# Fitting a minibinder to the sheet and tail of ThiS

On one face of ThiS, a small sulfur carrier in thiamine biosynthesis, short strands and an exposed phenylalanine form a hydrophobic patch. Charged loops, a short helix and the C-terminal tail border it. An 82-residue minibinder covers this surface with its own sheet.

Target sequence: MNLLYNGETRETQTRYLSELLLECQVDENAVATALNGDFVPRSLRASTTLQDGDRVEVVAPMQGG

Starting binder: SRKPYSYSFENEDITIEILLTRYGKLSVYIEDKGRRFLFSAKVTKKERRKFFEKVIEKLKEKGADEAAEILKKLEKEFLKAQ

Computed backbone of the complex, before any changes:
Amino acid sequence: MNLLYNGETRETQTRYLSELLLECQVDENAVATALNGDFVPRSLRASTTLQDGDRVEVVAPMQGG
Amino acid sequence: SRKPYSYSFENEDITIEILLTRYGKLSVYIEDKGRRFLFSAKVTKKERRKFFEKVIEKLKEKGADEAAEILKKLEKEFLKAQ
Repeated sequence: MNLLYNGETRETQTRYLSELLLECQVDENAVATALNGDFVPRSLRASTTLQDGDRVEVVAPMQGG
Repeated sequence: SRKPYSYSFENEDITIEILLTRYGKLSVYIEDKGRRFLFSAKVTKKERRKFFEKVIEKLKEKGADEAAEILKKLEKEFLKAQ
């Protein structure tokens, strides 16, 4: 399936947001995530399913701009 | 397109996460002593202060006063980063 990952097309076979982060080698404890504009807390990522055309945002928290 | 931002705070009892997506959706997620709150809206840059004030008011209504005060401080840092 194809997703938008931080605004860029990405092909993936993963079904859950938690699996996508692992595939991308992202430290799950170091990021905030949203799916289609909706914030997804860390505890819900393993039950948050992905669909073709989904928009995934993965953002590291900043200490000031 | 807008640059996304996230700010976070965590202590023993409280976690607060603020996320602005590249598409303009602003979210504030709070865990306060096991209670979870999520507030989200698509807001323009000019509307962000009013959104935070509404979230702060709601947290106080729910008895999450410490989280509300922390969010008030994080709001200032977030708005400066814009």

All structures and outcomes here are model predictions, untested by experiment. Each round mutates the best design so far and is compared with it, and only improvements carry forward.

## The central patch and its edges

Round one makes R22→S/K42→N. Binder R22, in a loop, lies against target N6 and E57 and hydrogen-bonds to the N6 backbone, while binder K42 has no lasting contact. The predicted effect is to improve binding, so both mutations stay. S22 hydrogen-bonds to target E57 through both backbone and side chain, suggesting that a small polar residue lets the loop settle closer.

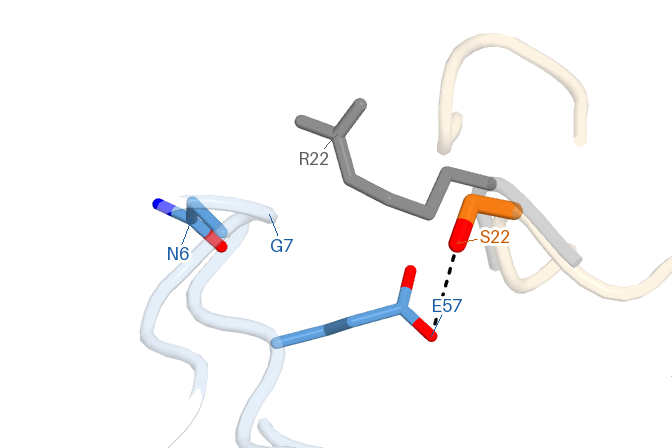
R22→S near target N6, G7 and E57, with the old side chain gray, the new one orange and target residues blue. Each close-up shows one of several predicted models, with close polar atoms joined by dashes; a bond that most other predictions lack is treated as absent in the text.

Next comes Y5→A/L19→M. Binder Y5 rests on M62 in the target's tail, and L19, on the binder's second strand, covers target A34, F39 and V59. The model expects binding to fall. M19 gains target A32 and T33 but gives up V59, and A5 holds nothing. Lost hydrophobic contact may be the cost, though either mutation could be responsible.

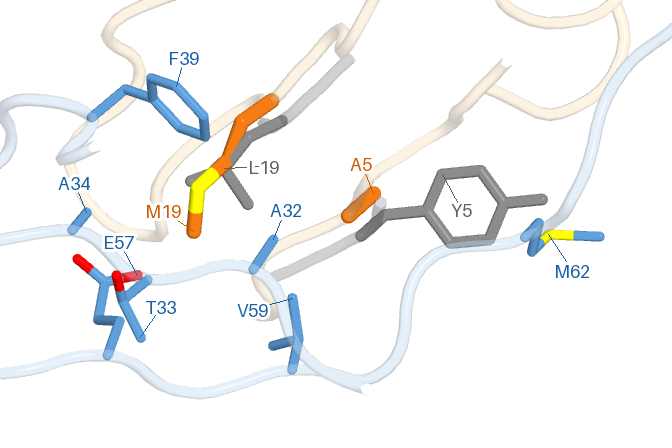
L19→M and Y5→A with target A32, A34, F39, V59 and M62.

Round three tries Y7→T/L19→M/S27→F. Binder Y7 lies along target M62, Q63 and G64, L19 covers the central patch, and S27 meets target F39. Predicted binding goes up, and all three are kept.

The binder shifts, and T7 leaves the tail. M19 spans target A32, T33, A34, F39, E57 and V59, while F27 presses against target D38 and F39. Target R42 gains a hydrogen bond from binder S8 and a salt bridge from binder E10. Flexible methionine and broad phenylalanine plausibly bury the patch better, although methionine's value seems to depend on its surroundings.

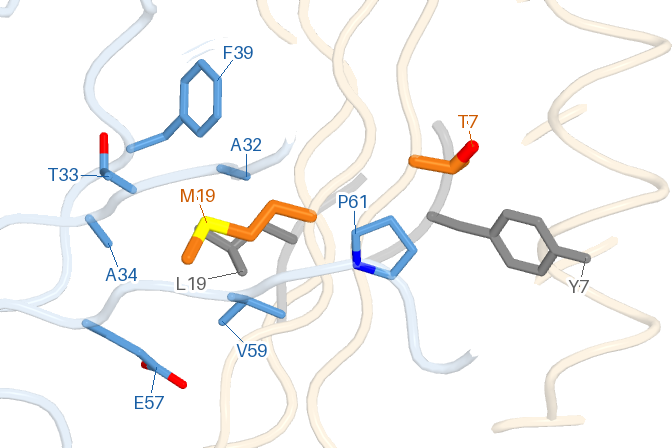
L19→M and Y7→T with target A32, A34, F39, V59 and P61.

In N11→D/I18→V, binder N11 has no stable partner and I18 only grazes target A32. The modelled complex is about as stable as before, so the pair is set aside. Neither new residue engages the target, which probably explains the indifference.

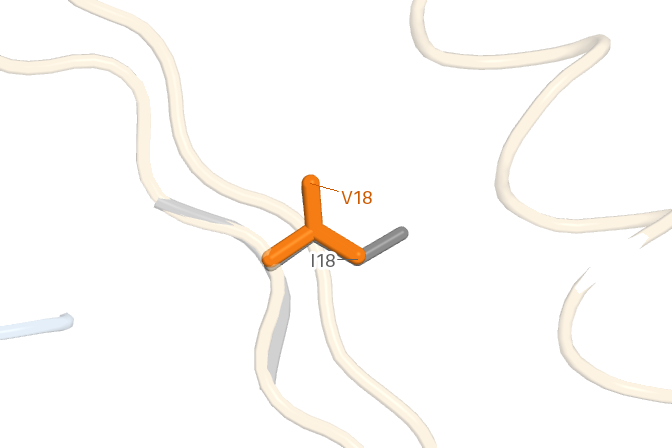
I18→V, with no target residue close enough to draw.

## The charged rim and the tail

Round five brings S6→N/E17→M. Binder S6 hydrogen-bonds to the backbone of target V59. Binder E17 touches target F39, forms salt bridges with R42 and R45, and bonds to the R42 backbone. This binder is predicted to bind much more weakly. N6 adds hydrogen bonds to the target backbone and M17 contacts target A32 and F39, but the salt bridges vanish, as does binder S8's bond to R42. Losing that polar network likely outweighs the gains.

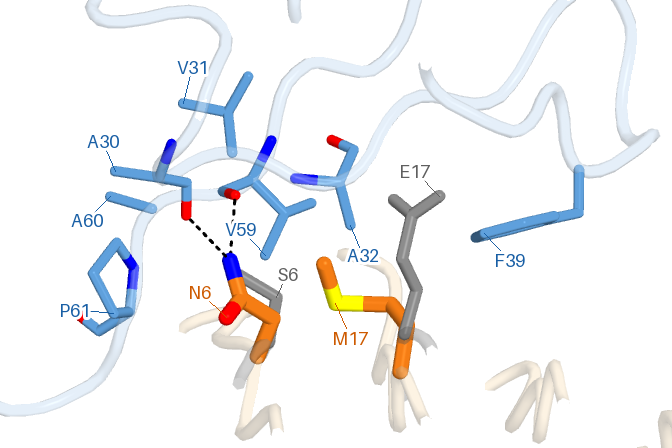
S6→N and E17→M with target A30, A32, F39, V59, A60 and P61.

With Y23→K/E31→N, the binder replaces a tyrosine bonded to the backbone of target G37 and a glutamate brushing target S43. The predicted direction for binding is sharply downward. K23 sits near target R55, where like charges may repel, and N31 has no partner. Binder E17 also loses its bridge to target R45.

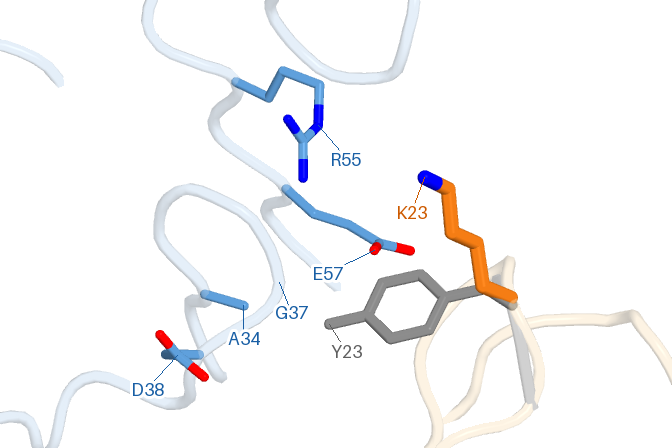
Y23→K near target G37, D38, R55 and E57.

Round seven pairs Y5→A/E75→A. Binder Y5 now only skims target V59 through M62, and E75, in the binder's second helix, makes no regular contact. The computed effect is to improve binding, and both carry forward. A5 nestles against target M62, as does binder F78, while binder S6 gains hydrogen bonds to the backbone of target A60 and M62. Y5→A was part of a losing pair earlier, but in the shifted pose, trimming the ring may let the tail approach.

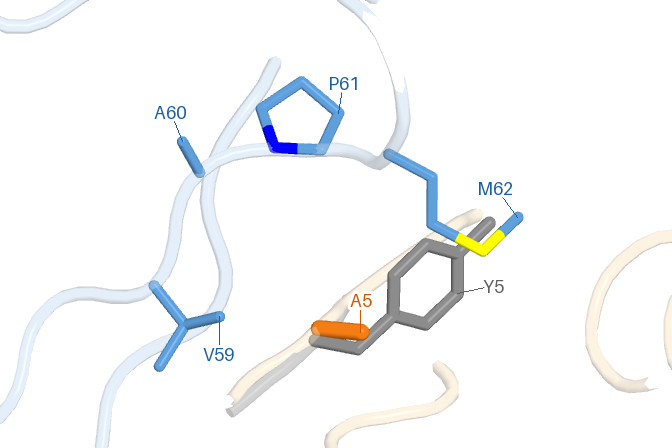
Y5→A beside target V59, A60, P61 and M62.

## Around the target's exposed phenylalanine

Y29→H/E31→R alters the binder's third strand, where Y29 covers target F39 and P41 and E31 lightly meets target S43. The model expects binding to fall steeply. H29 keeps the same neighbors, R31 finds none, and binder E17 loses its bond to the target's R42 backbone. A smaller, more polar ring may cover the patch poorly, and arginine may be unwelcome near an arginine-bearing helix.

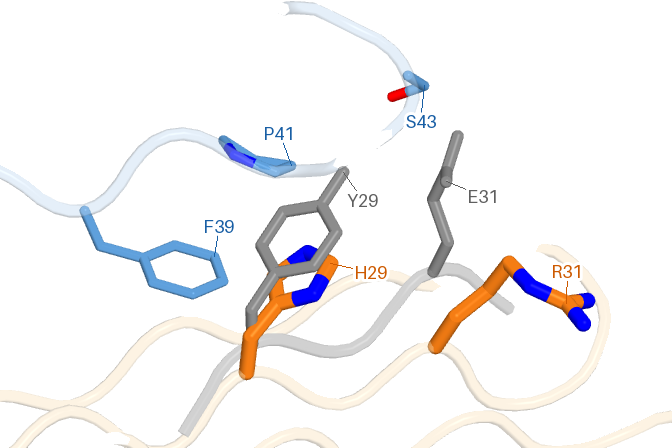
Y29→H and E31→R with target F39, P41 and S43.

Round nine makes Y23→G/F78→L. Binder Y23 now just grazes target R55 and E57, and F78 leans on target M62. Predicted binding stays about level, and neither is adopted. G23 has no contact, while L78 still reaches M62, although binder A81 no longer does. Neither aromatic ring appears essential.

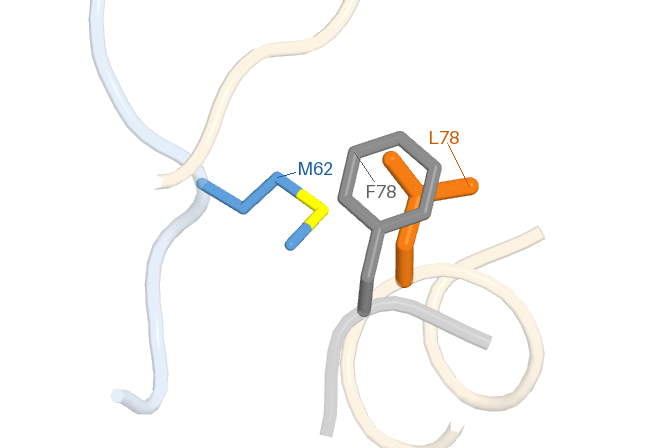
F78→L beside target M62.

F27→Y/Y29→F moves a hydroxyl between two binder rings, F27 against target D38 and F39, and Y29 against target F39 and P41. The modelled complex becomes far less stable. Y27 bonds to the backbone of target G37 but leaves D38, while F29 keeps its partners. These modest contact changes do not explain so large a loss.

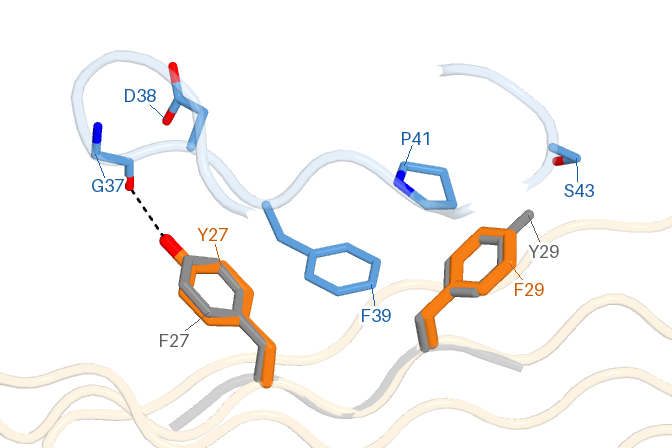
F27→Y and Y29→F with target G37, D38, F39 and P41.

Y23→A/E31→F changes two light contacts, binder Y23 near target R55 and E57, and binder E31 near target S43. The binder is expected to hold on more weakly. Neither replacement engages the target. Since the Y23 ring seemed dispensable in round nine, suspicion falls on losing the glutamate, though that change is not isolated.

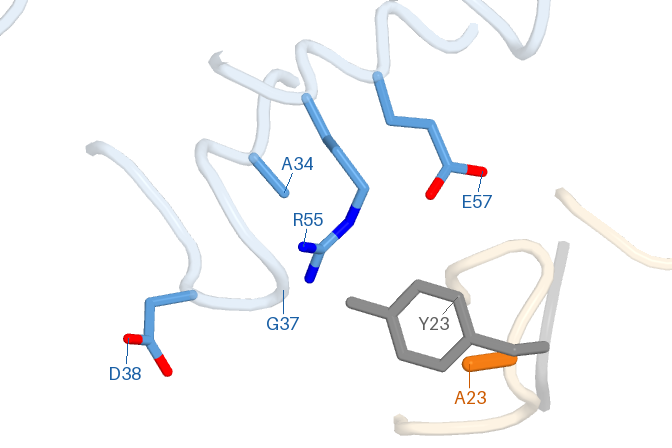
Y23→A near target G37, D38, R55 and E57.

Round twelve combines E17→K/L38→F/F78→I. Binder E17 bridges target R42 and R45, L38 touches target F39, and F78 touches target M62. The binding prediction points steeply downward. The model cannot place this binder reliably, so its contacts are unknown. Putting lysine opposite two arginines is a plausible cause, but the other mutations may contribute.

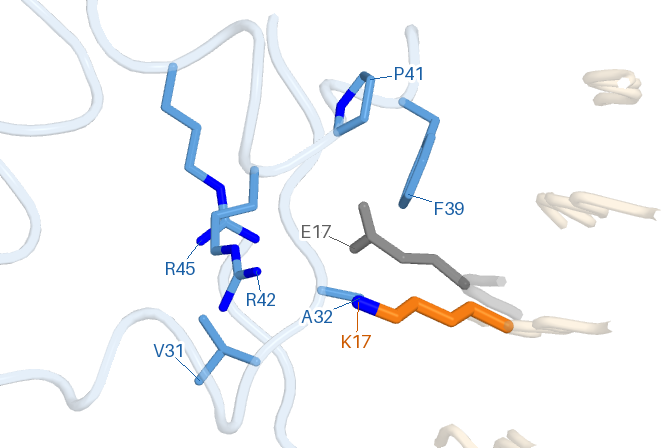
E17→K with target F39, P41, R42 and R45.

## The outer loops and chain ends

In K3→R/Y23→E/K46→E, neither binder lysine has a lasting contact, and Y23 sits loosely by target R55 and E57. The predicted effect is to strengthen binding, and all three are retained. E23 forms a salt bridge with target R55, while R3 and E46 remain unengaged. That charge pairing is the likeliest explanation, though it is not tested alone.

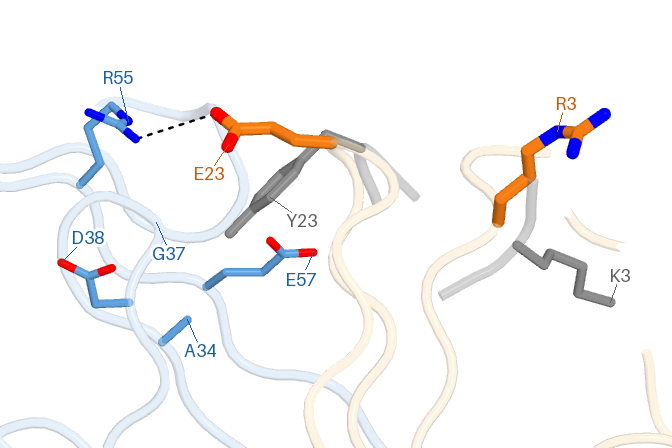
Y23→E and K3→R with target G37, D38, R55 and E57.

Next is R36→V/Q82→Y. Binder R36 brushes target S43 and L44, and the terminal Q82 skims target M62. The model expects a large fall in binding. V36 makes no contact and Y82 bonds to the M62 backbone, but binder A5 and S6 lose their hold on M62. Binder E31 also loses a hydrogen bond to target S43. The tyrosine may draw the tail away from the binder's first strand.

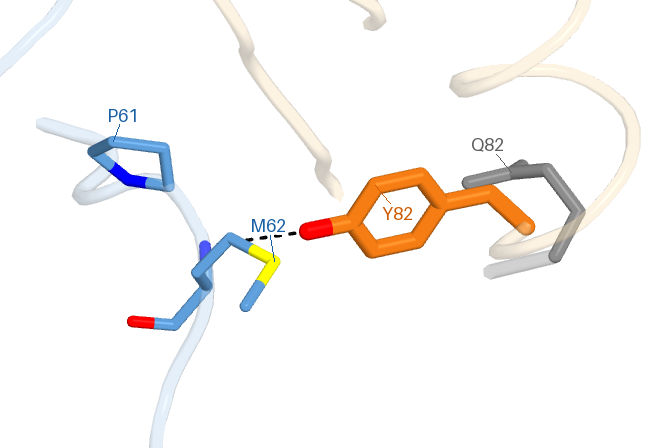
Q82→Y beside target P61 and M62.

Round fifteen tries E17→D/E23→S/A81→W. Binder E17 holds target R42 by side chain and backbone, E23 pairs with target R55, and A81 meets target M62. Computed binding goes down. D17 keeps the salt bridge but loses the backbone bond, S23 releases R55, and binder S8 releases R42. W81 extends to target G64, apparently too little to repay the lost polar contacts.

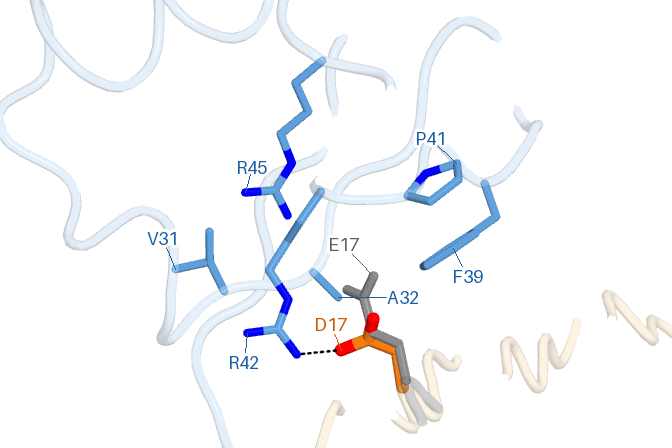
E17→D with target F39, P41, R42 and R45.

R2→Y/P4→L changes the binder's N-terminal loop, where R2 has no fixed partner and P4 rests on target V59. The complex is predicted to be much less stable. Y2 stays free and L4 still meets V59, yet binder A5, S6 and F78 all lose contacts with target M62. Proline's rigidity may help align the first strand with the tail.

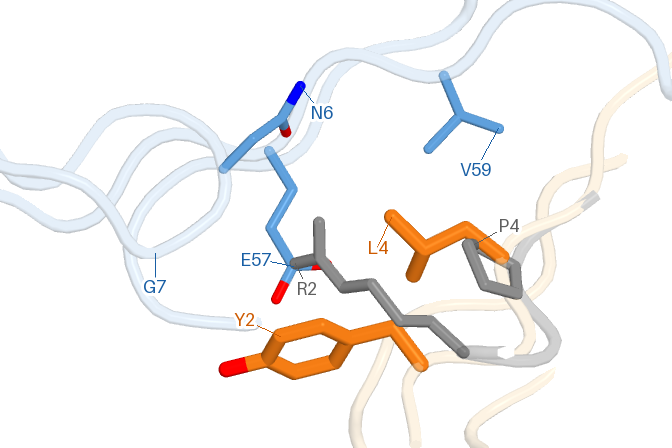
P4→L and R2→Y with target N6, G7, E57 and V59.

## The whole interface

The best design comes from round thirteen and is predicted to bind far better than the start, with a confidently modelled interface. It carries K3→R/Y5→A/Y7→T/L19→M/R22→S/Y23→E/S27→F/K42→N/K46→E/E75→A.

Final binder: SRRPASTSFENEDITIEIMLTSEGKLFVYIEDKGRRFLFSANVTKEERRKFFEKVIEKLKEKGADEAAEILKKLAKEFLKAQ

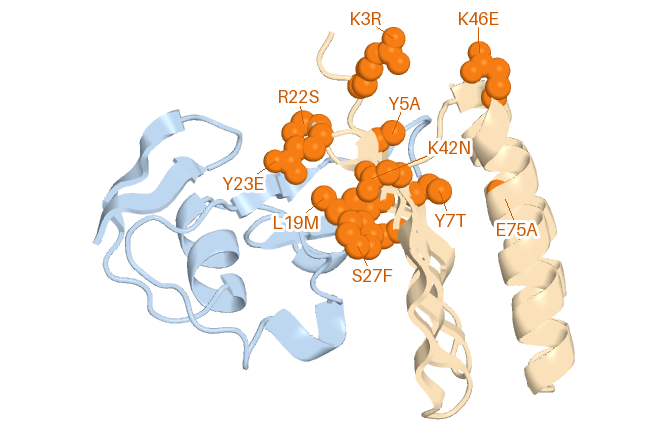
The final complex, with the target pale blue, the binder pale orange and side chains that differ from the start as orange spheres.

Because the mutations come in groups, single-position preferences are inferences. The predictions favor a hydrophobic center, with binder M19, F27, Y29 and L38 gathered around target F39. At the rim they favor acids: binder E10 and a full-length E17 facing target R42, E23 facing target R55, and E31 beside target S43. A small polar residue at binder position 22 suits target E57.

Along the tail, they favor binder P4, a small A5 and S6 paired backbone to backbone with target M62, backed by a hydrophobic side chain at binder position 78. They disfavor positive charges opposite the target's arginines, swapping the rings at binder positions 27 and 29, and bulky changes at the chain ends that loosen the hold on the tail.